# Shaping a minibinder for CheD

The target is the probable chemoreceptor glutamine deamidase CheD from Halobacillus.

Target sequence: MCCTWNECMDNSSGGLEQTQPEGLQKKYVKVGIGQMAAAGRETVLKTTGLGSCVGVILYDGKGAAGMIHIMLPEVHTAVHGCVNRWKYADPAVDDLVAHLIDKGCCPGNLKAKIAGGAHMLSVKVRSRLIRIGERNVRAVKHRLSSHGIPVIAEDTGGRNGRSILFNVETSQMIIKTGGGELQL

Starting design: GKPVSKKEVREQMDKFFGGELSERQFERMFRLIERNKELAREFNKYKNSSAYMEYLLSIVYETVKENQ

This 68-residue minibinder lays its fourth helix across target Met71, Leu72, Met120, Leu121 and Ile132, with salt bridges toward the helix's end. Its first helix and the following loop sit by target Lys87, while its middle helices meet target Val123 and Val125.

All structures and binding effects here come from computation, not measurement. Each trial is compared with the parent sequence, the best design up to that point.

## The polar edges

Q: Binder Glu20, in a loop, rests on target Val83 and Asn84, forms a salt bridge with Lys87, and hydrogen-bonds to Tyr88 and the Asn84 backbone. Gain, loss or no change from Glu20Ile?

A: A predicted loss. The variant has no reliable modelled placement, perhaps because isoleucine can supply neither the charge nor the hydrogen bonds.

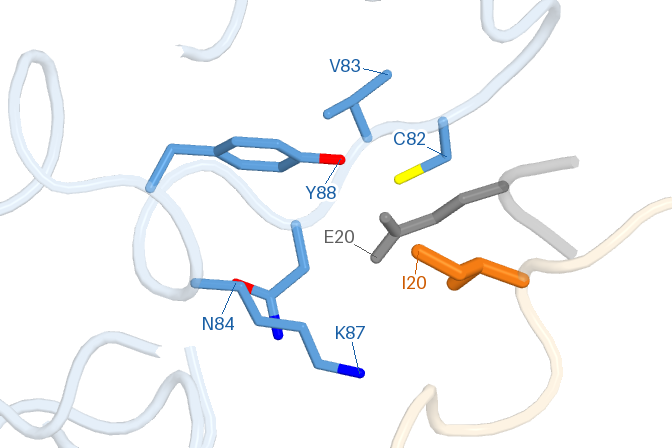
Glu20Ile, with the old side chain gray, the new one orange, and target residues including Asn84, Lys87 and Tyr88 blue. Dashes in these pictures mark polar contacts in a single prediction; a bond that most other predictions lack is treated as absent in the text.

Q: Binder Glu66, late in helix 4, forms salt bridges with target Arg128 and Arg135. What's the predicted effect of Glu66Leu on binding?

A: Negative. How this variant sits is uncertain, but leucine probably leaves the arginines short of a counter-charge.

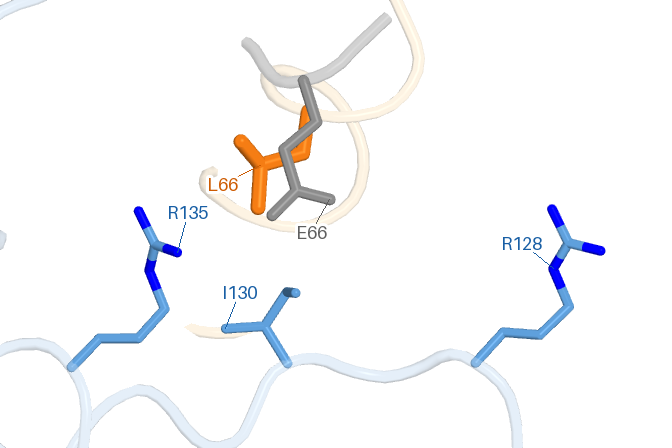
Glu66Leu beside target Arg128, Ile130 and Arg135.

Q: Binder Glu20 still links its loop to target Asn84, Lys87 and Tyr88. Might you tell me whether Glu20Tyr makes a weaker binder?

A: Yes, it is predicted to be far weaker, with no dependable pose. Tyrosine can hydrogen-bond but, like isoleucine, is uncharged, which suggests that the carboxylate matters here.

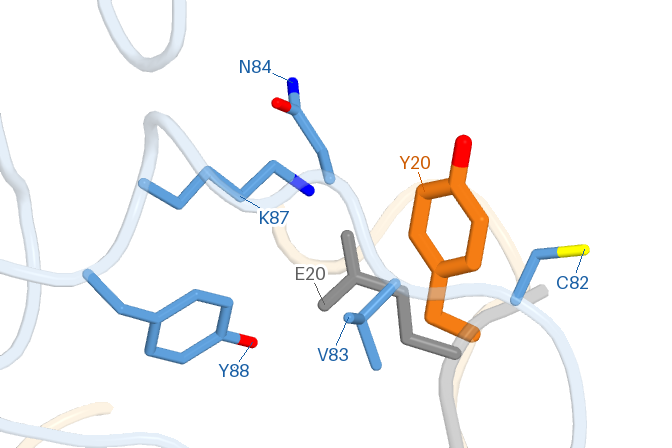
Glu20Tyr, laid onto the earlier design's pose, near target Asn84, Lys87 and Tyr88.

## The hydrophobic patches and a flanking loop

Q: Binder Ala51, early in helix 4, only grazes target Met120. Is the Ala51Met variant a weaker or stronger partner?

A: Much stronger, the prediction says. Methionine reaches target Gly49, Leu50, Gly51, Met120 and Gly161, probably covering a glycine-rich surface that alanine leaves open. Ala51Met joins the parent sequence.

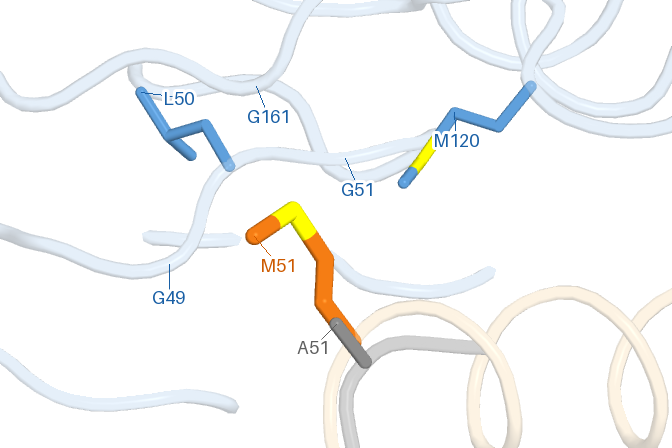
Ala51Met with target Gly49, Leu50, Gly51, Met120 and Gly161.

Q: Binder Phe16, in helix 1, leans on target Met71, and its backbone hydrogen-bonds to target Lys87. Gain, loss or no change from Phe16Ile?

A: Essentially no predicted change. Isoleucine keeps both contacts, although binder Glu54 loses touch with target Met71. A hydrophobic side chain seems sufficient without a ring. The parent sequence keeps Phe16.

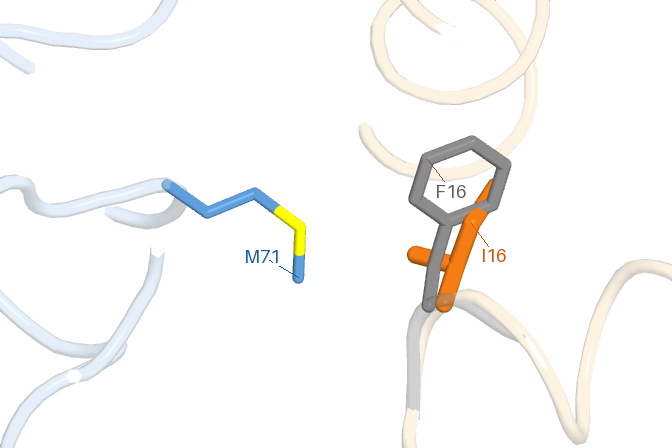
Phe16Ile beside target Met71.

Q: Binder Asn36, in the loop between helices 2 and 3, brushes target Lys124, Val125 and Arg126. What's the expected effect of Asn36Ile on binding?

A: Strongly negative, with no trustworthy placement. Such light contacts do not explain the loss; the loop may need a small polar residue to turn properly.

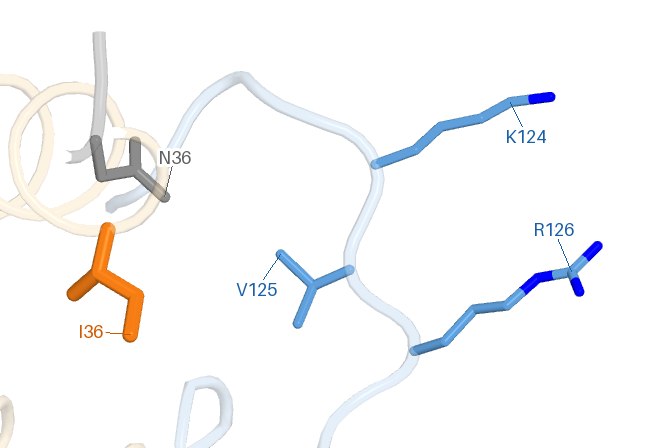
Asn36Ile near target Lys124, Val125 and Arg126.

Q: Binder Phe16 offers its ring to target Met71 and its backbone to target Lys87. I wonder, does Phe16Ser weaken the binder?

A: Yes, greatly, by the computation. The backbone hydrogen bond survives, but the contact with target Met71 goes. Since isoleucine is tolerated, hydrophobic bulk is probably what serine lacks.

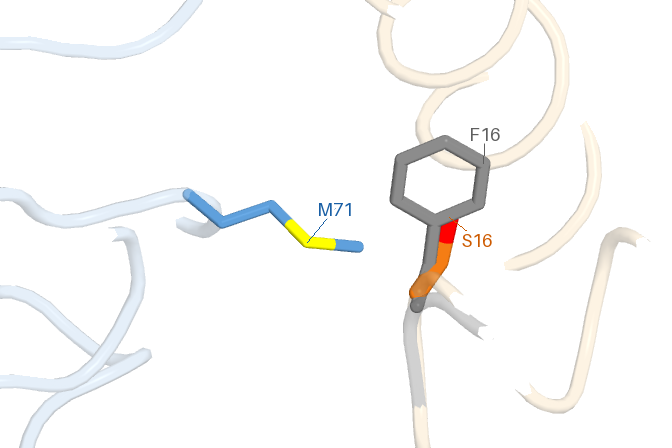
Phe16Ser beside target Met71.

## The face of helix 4

Q: Binder Tyr61 lies against target Leu72. Is the Tyr61Arg variant a weaker or stronger partner?

A: Much weaker, as modelled. Arginine keeps that contact and adds packing and a hydrogen bond with target Tyr88, while binder Phe16 leaves target Met71. The added contacts may not repay the missing ring and the disturbed packing.

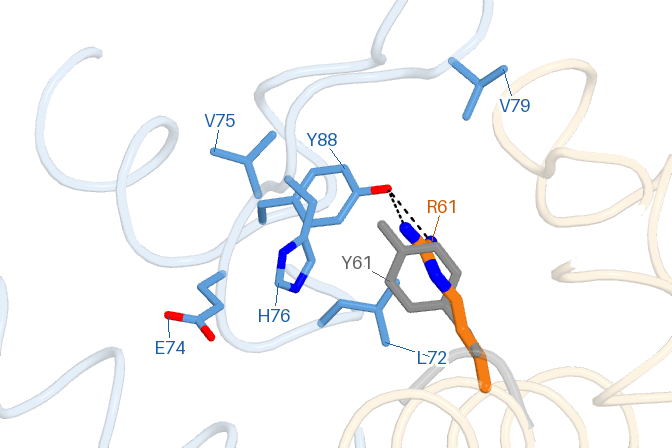
Tyr61Arg with target Leu72, His76 and Tyr88.

Q: Binder Glu62 touches target Pro73 and Ile132 and pairs with the charge of Arg135. Gain, loss or no change from Glu62Phe?

A: A large predicted loss. Phenylalanine retains the packing but not the salt bridge, a likely cause. Elsewhere, binder Glu20 loses target Val83 and Tyr88, and binder Lys65 loses target His76.

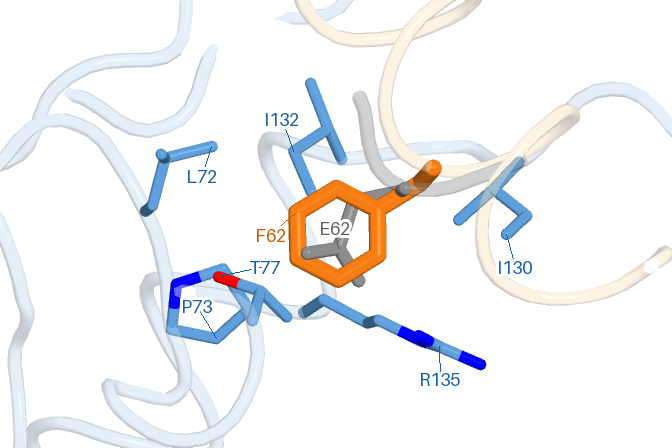
Glu62Phe with target Pro73, Ile132 and Arg135.

Q: Binder Leu57 has no consistent contact with the target. What's the computed effect of Leu57Met on binding?

A: Positive. Methionine only skims target Met71, but binder Glu54 now meets target Ile33, and binder Leu56 meets target Leu121. The benefit may be indirect, through the way the helix settles. Leu57Met is carried forward.

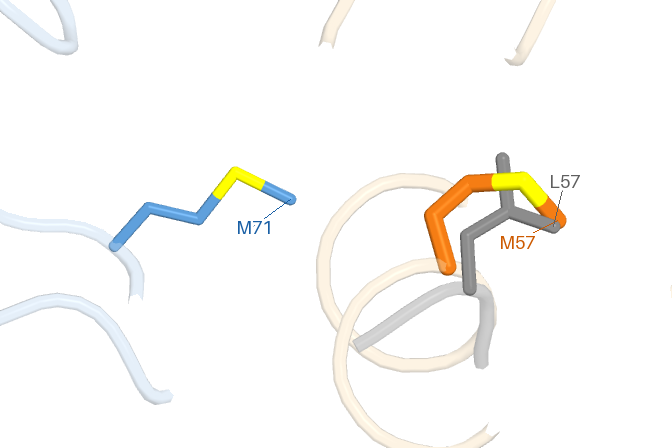
Leu57Met near target Met71.

Q: Binder Met51 now covers target Gly49, Gly51, Met120 and Gly161. Could you tell me if Met51Ser makes the binder weaker?

A: Yes, far weaker in the prediction. Serine holds only target Gly49, and binder Leu32, Glu38 and Leu39 lose contacts with target Lys124 or Val125. Like alanine, serine seems too short to fill this site.

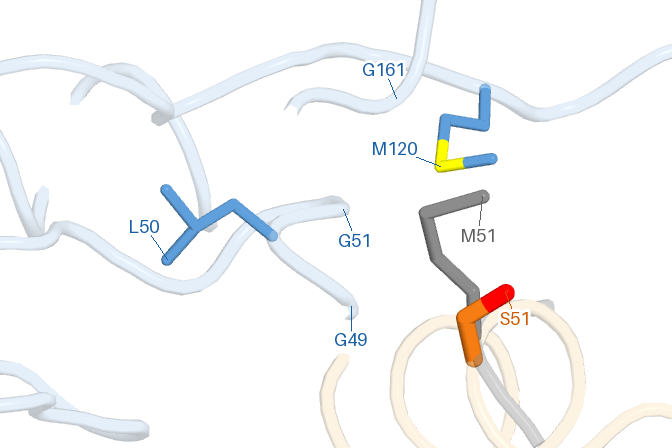
Met51Ser with target Gly49, Gly51, Met120 and Gly161.

## Around target Met71 and Leu72

Q: Binder Glu54, in helix 4, sits against target Ile33, Cys53 and Met71. Is the Glu54Asp variant a weaker or stronger partner?

A: Much weaker, it appears from the modelling. Aspartate just grazes target Ile33. Binder Phe17 leaves target Met71 and Leu72, gaining a backbone hydrogen bond to target Lys87. The shorter acid may hold its charge in an awkward place, and it also suits helices less well.

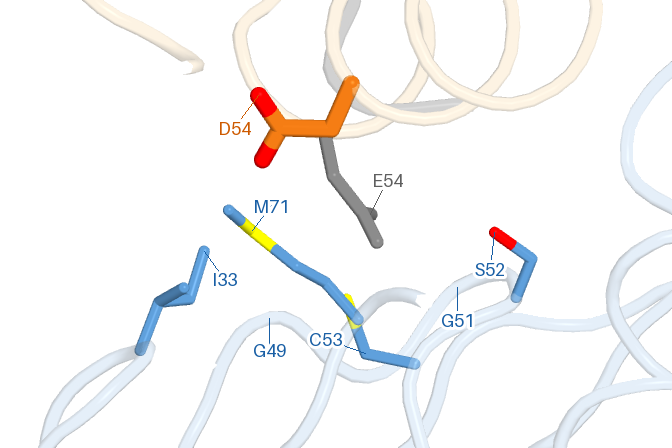
Glu54Asp with target Ile33, Cys53 and Met71.

Q: Binder Phe17, in helix 1, rests on target Met71 and Leu72. Gain, loss or no change from Phe17Ile?

A: A large computed loss. Isoleucine merely brushes target Lys87. Binder Glu20 loses its bonds to target Asn84 and Lys87, and binder Glu38 its bond to target Lys124. Unlike its neighbour, this position seems to need the ring's reach.

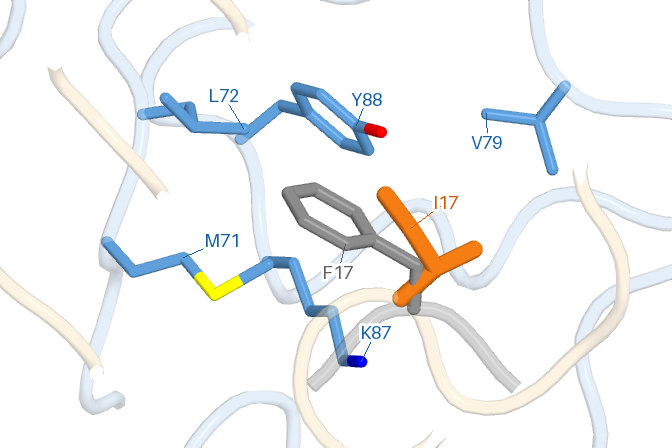
Phe17Ile with target Met71, Leu72 and Lys87.

Q: Binder Ser58, midway along helix 4, touches target Ile132. What's the predicted effect of Ser58Leu on binding?

A: Strongly negative. Leucine adds contacts with target Met71 and Leu72, but binder Phe16 and Phe17, respectively, lose those same partners. Binder Glu20 also loses its hydrogen bond to target Tyr88. The larger side chain probably crowds out helix 1.

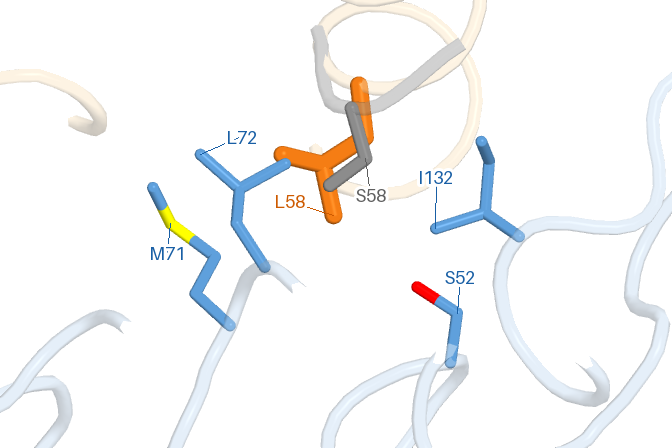
Ser58Leu with target Met71, Leu72 and Ile132.

Q: The ring of binder Phe17 covers target Met71 and Leu72. I was wondering whether Phe17Glu makes a weaker binder?

A: Yes, a far weaker one is predicted, and its placement is unresolved. As with isoleucine, the ring's packing is probably missed, and a charge is a poor match for these nonpolar partners.

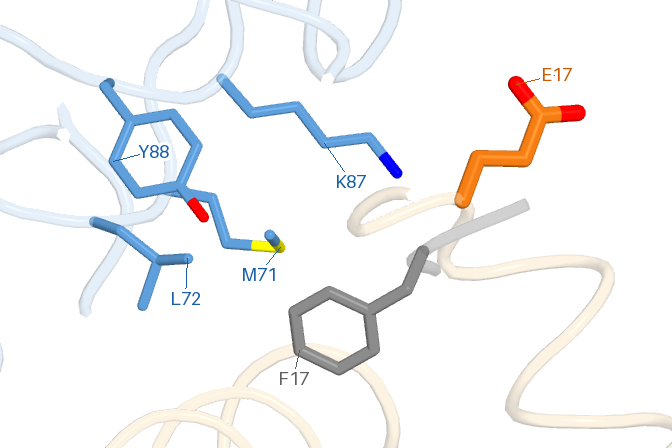
Phe17Glu with target Met71, Leu72, Lys87 and Tyr88.

## The central contact and the target's adjoining loop

Q: Binder Tyr55, in helix 4, nestles among target Ser52, His119, Met120, Leu121 and Ile132, hydrogen-bonding to His119 and the Leu121 backbone. Is the Tyr55Trp variant a weaker or stronger partner?

A: Much weaker, by prediction, and no convincing pose emerges. Tryptophan may be too broad for the space, and it lacks tyrosine's hydroxyl.

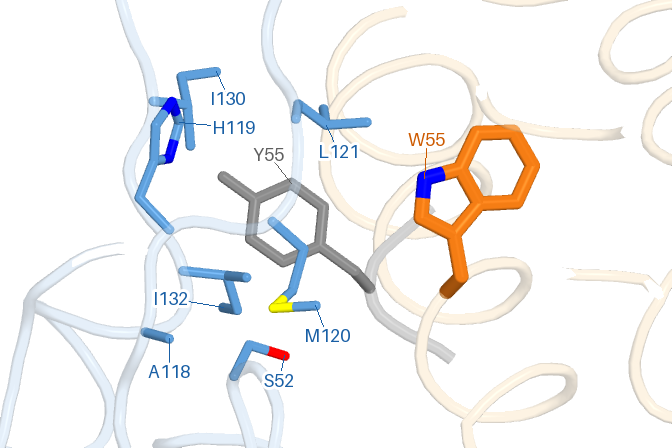
Tyr55Trp with target Ser52, His119, Met120, Leu121 and Ile132.

Q: Binder Glu54 lies against target Ile33, Cys53 and Met71. Gain, loss or no change from Glu54Ala?

A: A predicted gain, though alanine touches all three only lightly. Binder Ser58 gains a hydrogen bond to the target Met71 backbone, and binder Glu42 meets target Leu121. Binder Phe17 and Leu56 lose target Met71 and Leu121, respectively, and binder Tyr55 loses its hydrogen bond to target His119.

Given the aspartate result, shortening alone is an unlikely explanation. Alanine probably helps by removing charge from a largely nonpolar spot while supporting the helix. Glu54Ala joins the parent sequence.

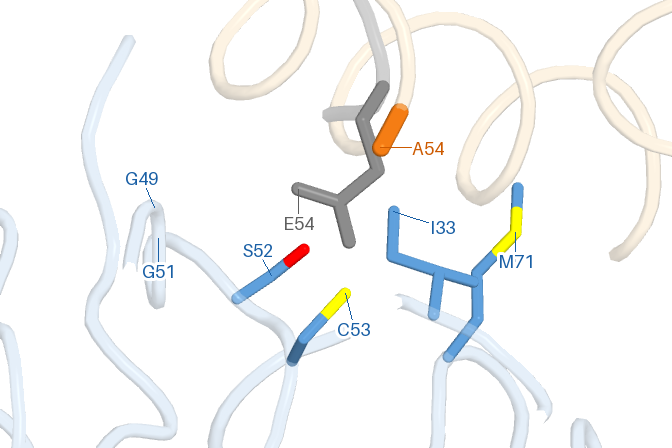
Glu54Ala with target Ile33, Cys53 and Met71.

Q: Binder loop residue Asn36 now hydrogen-bonds to the backbone of target Lys124. What's the expected effect of Asn36Asp on binding?

A: Neutral, or nearly so. Aspartate trades that bond for a salt bridge with target Arg128. Binder Glu38 and Ile59 gain target Val125 and Leu129, respectively, while binder Leu32 and Leu39 lose their hold on the target's Val123 to Val125 stretch. These shifts may cancel, and aspartate, unlike isoleucine, stays small and polar. The parent sequence keeps Asn36.

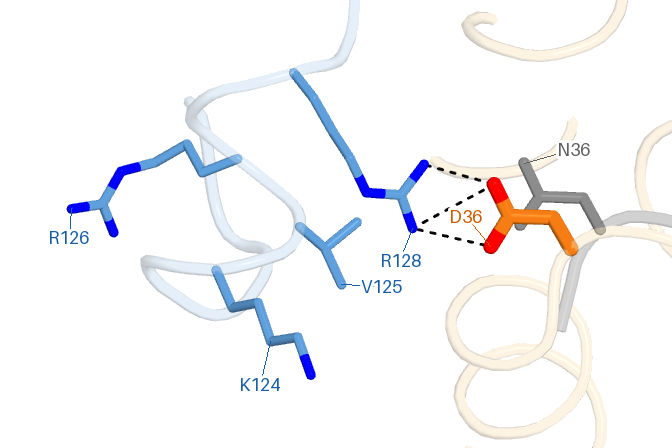
Asn36Asp with target Lys124, Val125, Arg126 and Arg128.

## The whole interface

The best design is Ala51Met+Glu54Ala+Leu57Met. It is predicted to bind far better than the starting design, and its interface is modelled with confidence.

Final sequence: GKPVSKKEVREQMDKFFGGELSERQFERMFRLIERNKELAREFNKYKNSSMYMAYLMSIVYETVKENQ

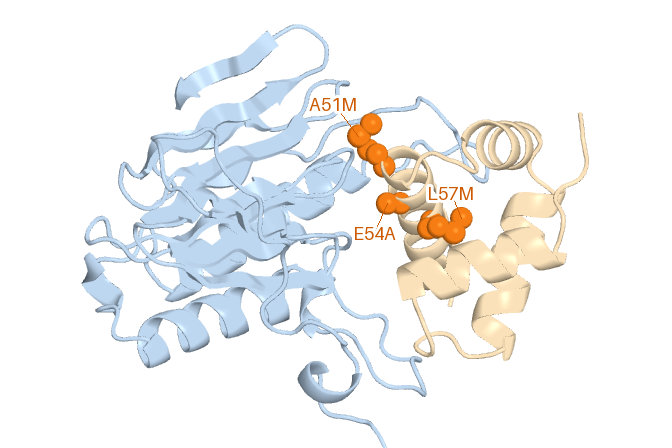
The final complex, with the target pale blue, the binder pale orange, and side chains that differ from the start as orange spheres.

On binder helix 4, the predictions favor a long hydrophobic side chain, methionine, at 51 to cover the target's glycine-rich patch. They also favor small, uncharged residues at 54 and 58, methionine at 57, and tyrosines at 55 and 61. On helix 1, position 16 accepts phenylalanine or isoleucine, whereas 17 appears to need its ring.

At the edges, they favor binder glutamates at 20, 62 and 66, facing target Lys87 and Arg135, and asparagine or aspartate at binder position 36. They argue against removing those glutamates' charges, placing an acid at binder position 17 or 54, shrinking 16 or 51 to serine, and enlarging 55 or 58. Extra contacts alone are a poor guide, especially when one side chain gains them at its neighbours' expense.